# Interface substitutions in a nanobody designed against aspartate kinase

The starting design was a nanobody (VHH) that sat against a helix and the adjoining loop of an aspartate kinase from Actinomycetaceae. All structures and binding effects described here were predicted by computation, and none was measured.

Target sequence: MSSYSDFDLALSKLHPHMYGKYVFLSERDGLPAGLEPFAQIREEEGLTSIVPLEQAKAAGLAAGKRIYRRITLDCDVSLEETGLTFTVASQLASQSIPCNVLSGLHHDHLMVPAARAQEAISLLEQLSQQAKGWLQY

Starting nanobody: QLQLVESGGGLVQPGGSLRLSCEASGFIFSLIDNYWYRQAPGKQRELVAFISSDGTTNYADSVKGRFTISRDNAKNTVYLQMNSLRPEDTAIYYCVTLEFDSIEVQGYWGKGTPVTVSS

Predicted complex (target, then binder):
């Protein structure tokens, strides 16, 4: 049985941090030299790379790309945890905010449209404050 | 009306020089980034040079040390100085600018100016 209080505790310490702007690139022959991606996923169509916008600009790869911002959740949860990622993504989905979740070994990272990033972080902070209220009982 | 107009292309002998100009109108020039791209017949378009609004530059390896990108904010103009030209520099050269909003990166292209390097 999952500990309900462990879930609420993790949610109360969500502590989302907003970082810079990124674009998604898909390159059949791999990412050009000199770029330092935040994340990469090998797909049959090519190598998907999430790179800082300024690097993509300098490499001539930014035109036509949608702009995302990264929100990293400070809480450190197991990759086997089953509720936190879903709750976070569901909260953003309730406001029709696209959310691309990248689960690292230590943190979840959310790639959200740059135009909706401030709204997204506010929703996550509100969710975290609600969980703090629950724990005080 | 957003517009990019290239000029300065032409026929030149190997080892020669050309200076391309791109006049940008309708943009807030101090806030845009500028590129030169080229496309040779039968080849894919490639980045030649980049200059950011704050003056940071980058160049394709094939042109480093020979080409220099610069900008003149008073004239709303971007330049590409091309020295020590080689036959493989033969291409149509395009001026490109990027404009940003919170949704996506918008690219604007000039019509291109042809450069031929031939003896």

Residues are numbered sequentially along each chain, not by an antibody scheme. On the target's helix, K57 formed a salt bridge with the binder's D33, accepted a hydrogen bond to its backbone from Y35, and lay against the rings of Y35, F50 and F100. The binder's L47 and N58 met the end of this helix, while its Y37 and L98 reached the loop beyond. CDR3 ran alongside that loop, making main-chain hydrogen bonds from I103 to target I67 and from V105 to target G64 and K65. Binder S102 made another to A115, on a separate target helix.

Each mutant was built from, and compared with, the working design, meaning the best sequence up to that point.

## E104D + V105E

The predicted effect of E104D + V105E was strongly negative. In the starting CDR3, E104 had rested against target R66, and V105 against target A62, A63 and I67. The mutant could not be placed reliably, so its contacts were unknown. A carboxylate among those nonpolar side chains would plausibly be costly, although the shortening at position 104 may also have mattered.

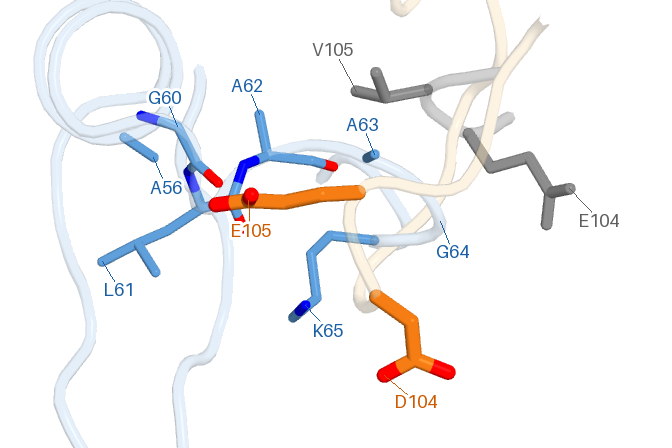
E104D + V105E laid onto the earlier design's pose near target A62, A63, G64 and K65, with old side chains gray, new ones orange and target residues blue. The close-ups each come from a single predicted structure, whose polar contacts are dashed; the text counts only contacts that most of the models share.

## N58M + I103M

N58M + I103M was predicted to impair binding. N58, in CDR2, had donated a hydrogen bond to the backbone of target A58, and I103 had paired with target I67 through the main chain. Methionine cannot replace asparagine as a side-chain donor, but with no dependable model of the complex, the loss could not be assigned to either substitution.

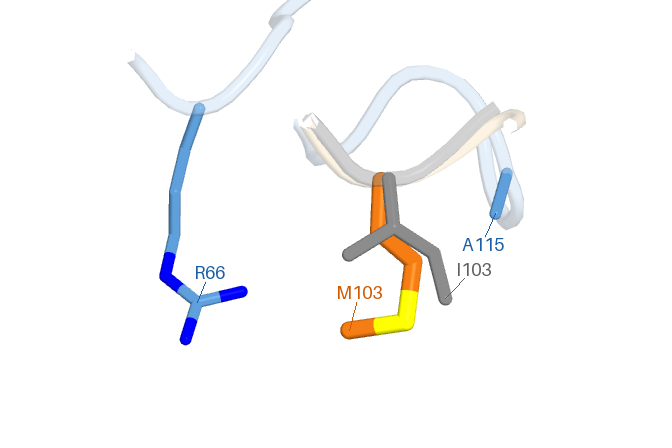
I103M beside target R66 and A115.

## D33E + S102Y + E104D

Combining D33E + S102Y + E104D had a negative predicted effect. The original residues had met target K57, A115 and R66, respectively, and the mutant's binding arrangement was uncertain. Both acidic substitutions preserved charge while altering reach, and tyrosine added considerable bulk, so any of the three might have disturbed the fit.

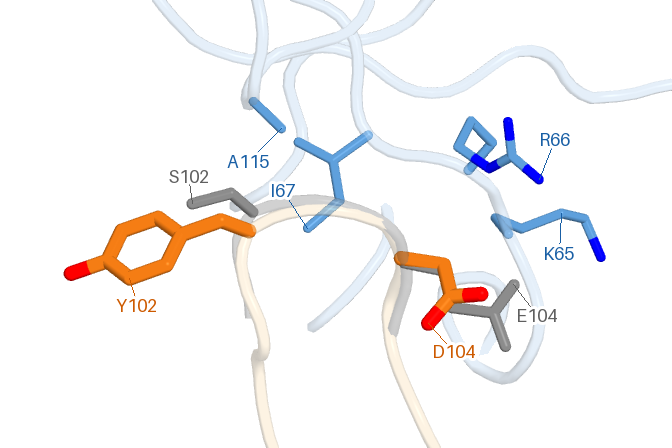
S102Y and E104D with target K65, R66, I67 and A115.

## D33Y + F50T + I103Y

Binding was predicted to be greatly impaired by D33Y + F50T + I103Y, and no convincing complex emerged. The mutant lacked both the CDR1 carboxylate that had paired with target K57 and the CDR2 ring that had covered target K57 and A58. Losing two partners of one lysine was a reasonable explanation, though the tyrosine at 103, where the backbone had bonded to target I67, could not be ruled out.

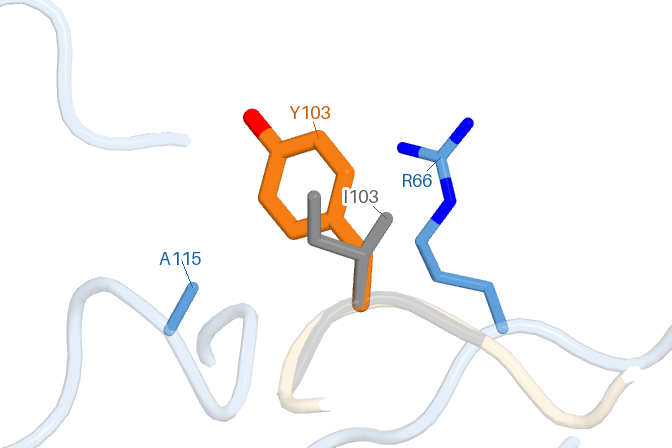
I103Y near target R66 and A115.

## L98W

On its own, L98W had a strongly negative predicted effect. This CDR3 leucine had lain against target A63, and the tryptophan mutant had no well-defined position on the target. Both side chains are hydrophobic, which suggested a problem of shape: a broad, rigid indole may not fit so close to the target's loop.

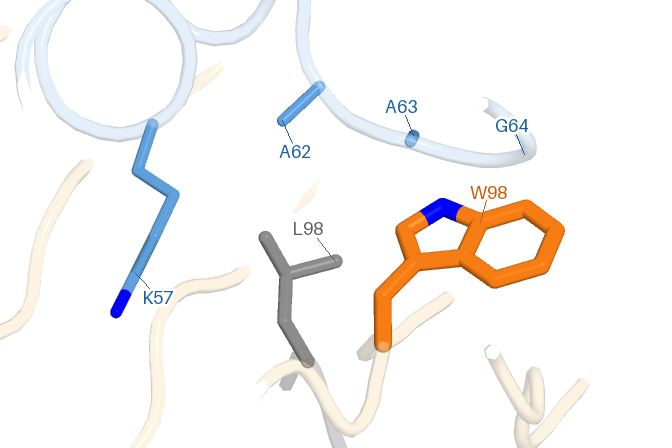
L98W with target K57, A62, A63 and G64.

## F50Y + S102Y

For F50Y + S102Y, the predicted effect was negative. F50 had covered target K57 and A58, and S102 had sat against target A115, but the new contacts could not be established. S102Y had now appeared in two unfavorable mutants, which cast suspicion on it without isolating its effect. The starting sequence remained the working design.

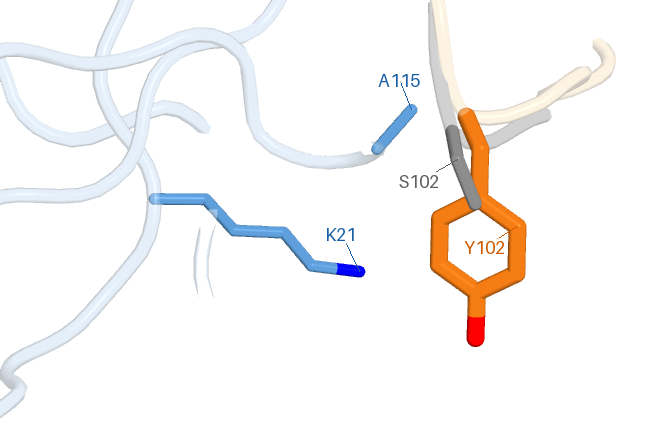
S102Y with target K21 and A115.

## F100E

F100E was predicted to improve binding. The CDR3 phenylalanine had leaned on target L53 and K57. Glutamate instead formed salt bridges with two target lysines, K57 on the helix and K21 on a strand, and also touched target I67. There were apparent costs: the binder's E100 and D33 both lay near the like-charged target E54, and its L47 lost contact with target A59. Pairing with two positive charges presumably outweighed these, illustrating how a site occupied by a hydrophobic ring can better suit a charged group. F100E entered the working design.

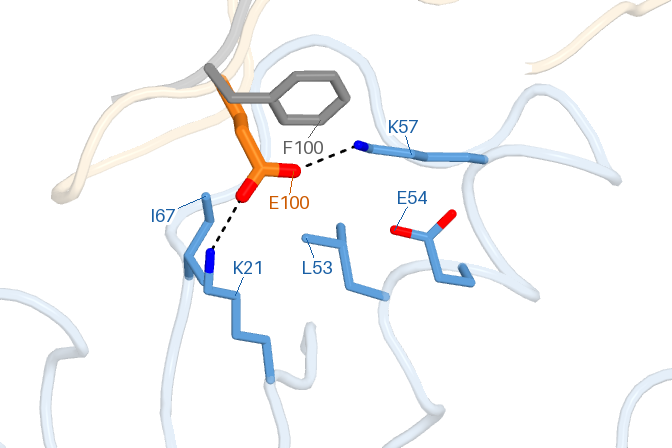
F100E among target K21, L53, E54, K57 and I67.

## F50A

The predicted effect of F50A was negative. Where the phenyl ring had covered target K57 and A58, alanine only grazed A58. The binder's L47 gained a contact with target G60, and its D33 was no longer close to target E54, but these shifts apparently did not repay the lost packing on the helix. F50 was retained.

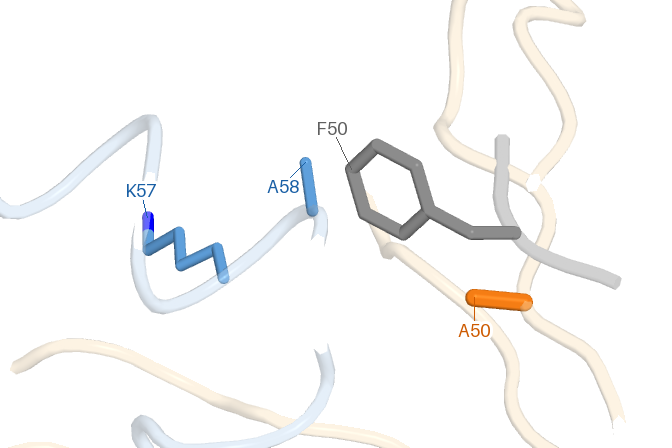
F50A facing target K57 and A58.

## N58L + L98D

N58L + L98D was predicted to impair binding severely, and the mutant could not be positioned with confidence. Leucine removed the amide that had bonded to the backbone of target A58, while aspartate put a charge where L98 had met the methyl group of target A63. Burying that charge was a plausible penalty, although the two effects were not separated.

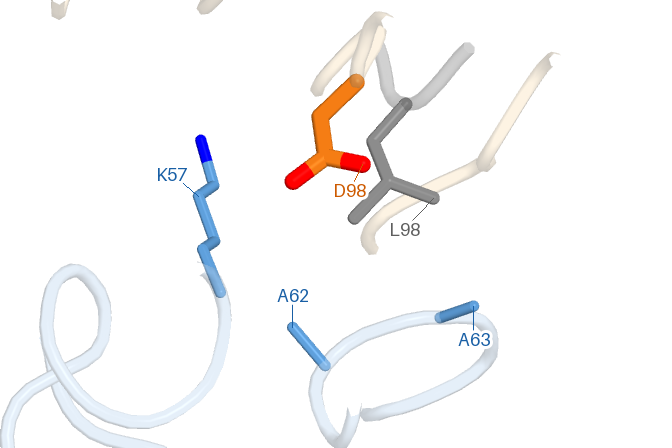
L98D near target K57, A62 and A63.

## F50Y + S102R

Together, F50Y + S102R had a positive predicted effect. Tyrosine preserved the ring's contacts with target K57 and A58. Arginine kept serine's packing and main-chain bond with target A115 and added a second hydrogen bond to that residue's backbone. Elsewhere, the bond from binder Y37 to target G60 disappeared.

F50Y had fared poorly alongside S102Y, so the residue at 102 may have made the difference. However, the binder had also acquired E100 since then, which confounded the comparison. Both substitutions were carried forward.

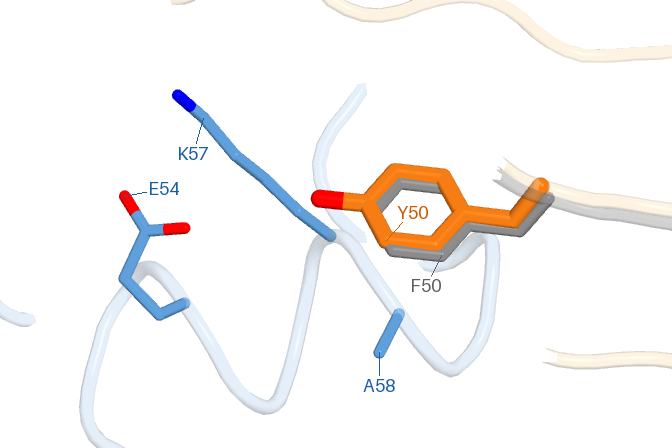
F50Y beside target E54, K57 and A58.

## R102S + V105E

A large negative effect was predicted for R102S + V105E, with no trustworthy placement of the mutant. Restoring serine removed the side chain that had made the extra bond to target A115, and glutamate replaced a valine lying against target A62 and I67. Because serine had been compatible with a well-defined complex earlier, the charge at 105 was the likelier cause.

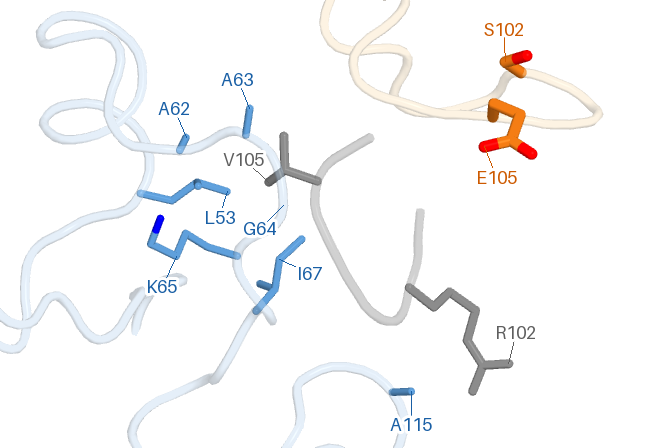
R102S + V105E laid onto the earlier design's pose, with target residues including A62, G64, K65, I67 and A115.

## Y50N + E104D + V105Y

Y50N + E104D + V105Y was predicted to impair binding sharply. Y50 had covered target K57 and A58, E104 had only brushed the target's loop, and V105 had fitted against that loop while bonding to its backbone. The new arrangement was unresolved. Loss of the ring at 50 and crowding at 105 were both credible explanations.

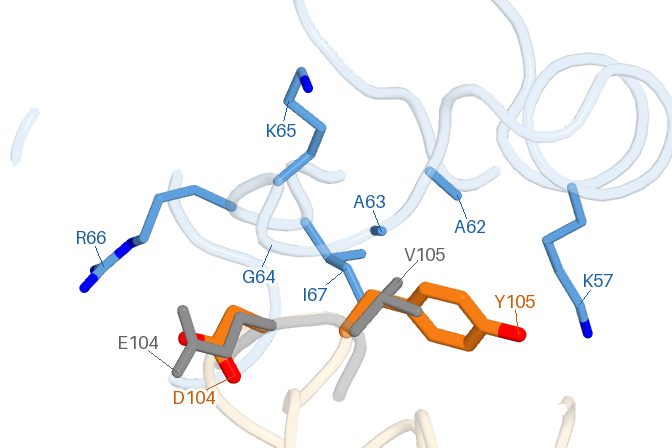
E104D and V105Y along target residues A62 to I67, with target K57 also drawn.

## I103S

I103S left predicted binding essentially unchanged. Serine made the same main-chain hydrogen bond to target I67 as isoleucine had. Since that bond uses no side-chain atoms, the position could apparently accept a much smaller, more polar residue. The working design kept I103.

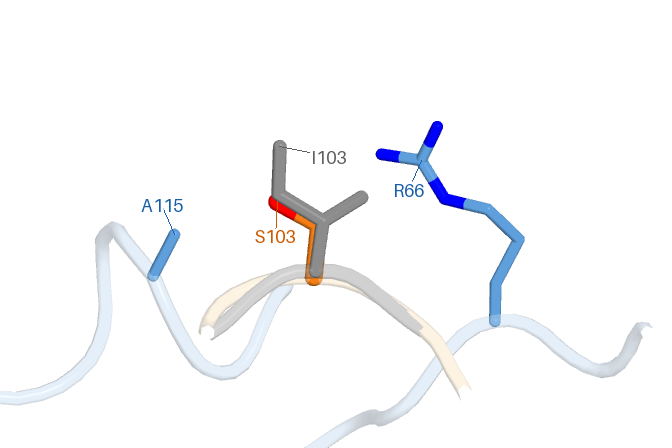
I103S with target R66 and A115.

## N58S + R102E + I103V

The predicted effect of N58S + R102E + I103V was positive. S58 gave up the hydrogen bond to target A58 and scarcely reached it. E102 lost arginine's extra bond but retained the packing and main-chain bond with target A115, and V103 stayed paired with target I67.

These contacts did not explain the gain. Glutamate might suit the surroundings of target R66 better than arginine did, but no salt bridge appeared and none of the substitutions was tested alone. All three joined the working design.

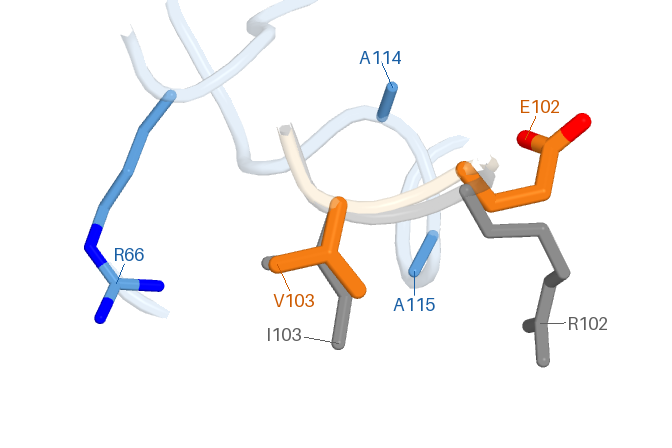
R102E and I103V near target R66, A114 and A115.

## V103L + E104Y

V103L + E104Y was predicted to impair binding. Leucine maintained the backbone bond to target I67. Tyrosine lay against target R66 and hydrogen-bonded to it, whereas E104 had only skimmed target K65, R66 and I67. The added contacts thus gave no account of the result. Losing a negative charge near two basic residues, or a β-branched residue that favors an extended backbone, might have contributed. Neither substitution was kept.

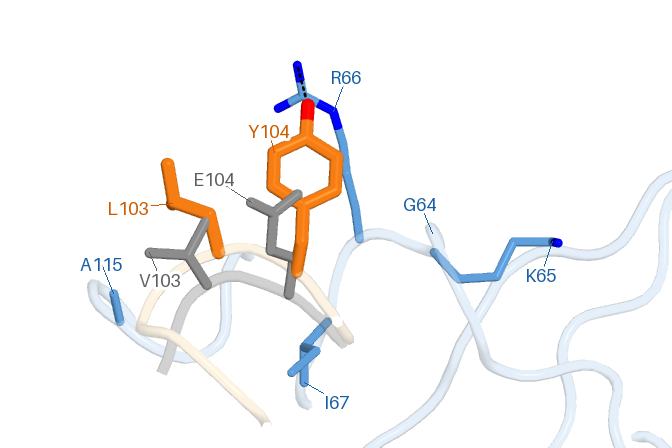
V103L + E104Y with target G64, K65, R66, I67 and A115.

## Y50L

For Y50L, the predicted effect was strongly negative. Leucine still touched target A58 but no longer covered target K57, which also lost its salt bridge with binder D33 and its contact with binder L98. At target G60, the binder's Y37 gained packing and a hydrogen bond while Y35 lost contact. A flat ring at 50 may help organize the groups around the lysine. Size alone seemed an insufficient explanation, since the smaller alanine had spared the salt bridge in an earlier working design.

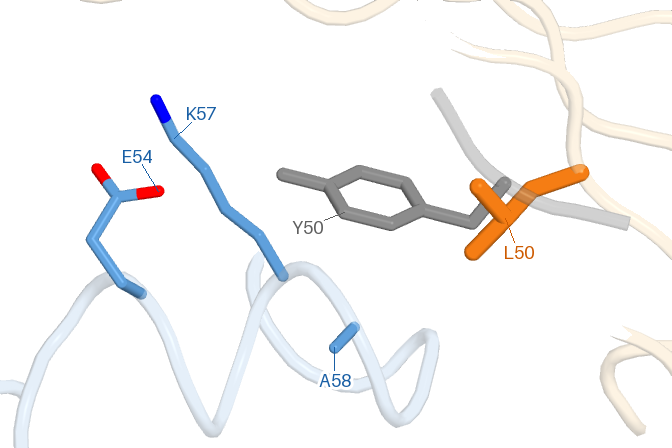
Y50L facing target E54, K57 and A58.

## F50Y + N58S + F100E + S102E + I103V

The best design overall differed from the start by F50Y + N58S + F100E + S102E + I103V. Together these were predicted to improve binding greatly, and the interface was modelled with confidence.

Final nanobody: QLQLVESGGGLVQPGGSLRLSCEASGFIFSLIDNYWYRQAPGKQRELVAYISSDGTTSYADSVKGRFTISRDNAKNTVYLQMNSLRPEDTAIYYCVTLEEDEVEVQGYWGKGTPVTVSS

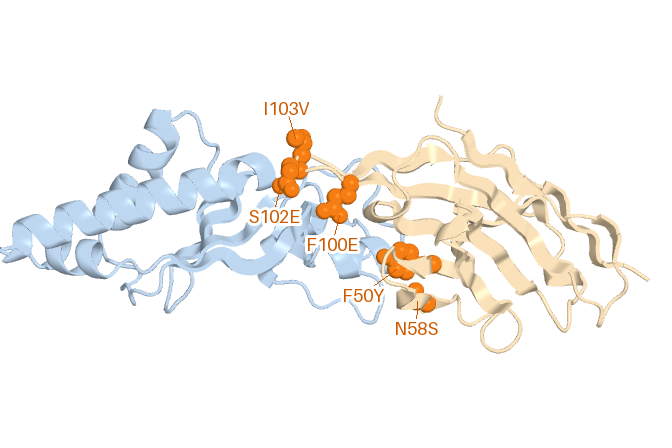
The whole final complex, with the target pale blue, the binder pale orange and the side chains that differ from the start as orange spheres.

## What the predictions favored

The predictions favored a binder that surrounded target K57 with both charge and packing. Binder D33 and E100 supplied the carboxylates, with E100 also reaching target K21, while Y35, L98 and an aromatic ring at 50 supplied the nonpolar surface. Alanine and especially leucine at 50 were unfavorable, as was tryptophan at 98. Aspartate at 98 was also suspect, though tested only in combination.

The rest of the interface relied largely on CDR3 backbone bonds, from binder positions 102, 103 and 105 to target A115, I67, G64 and K65. Position 103 accepted isoleucine, serine or valine. Position 102 accommodated either charge, with glutamate in the best design, although both mutants bearing tyrosine there fared worse. Evidence from combined substitutions favored keeping glutamate at 104 and a compact, nonpolar valine at 105, and avoiding an acidic or bulky residue in that valine's place. The hydrogen bonds from binder Y37 and N58 appeared dispensable when the contacts around target K57 and the CDR3 backbone pairing were preserved.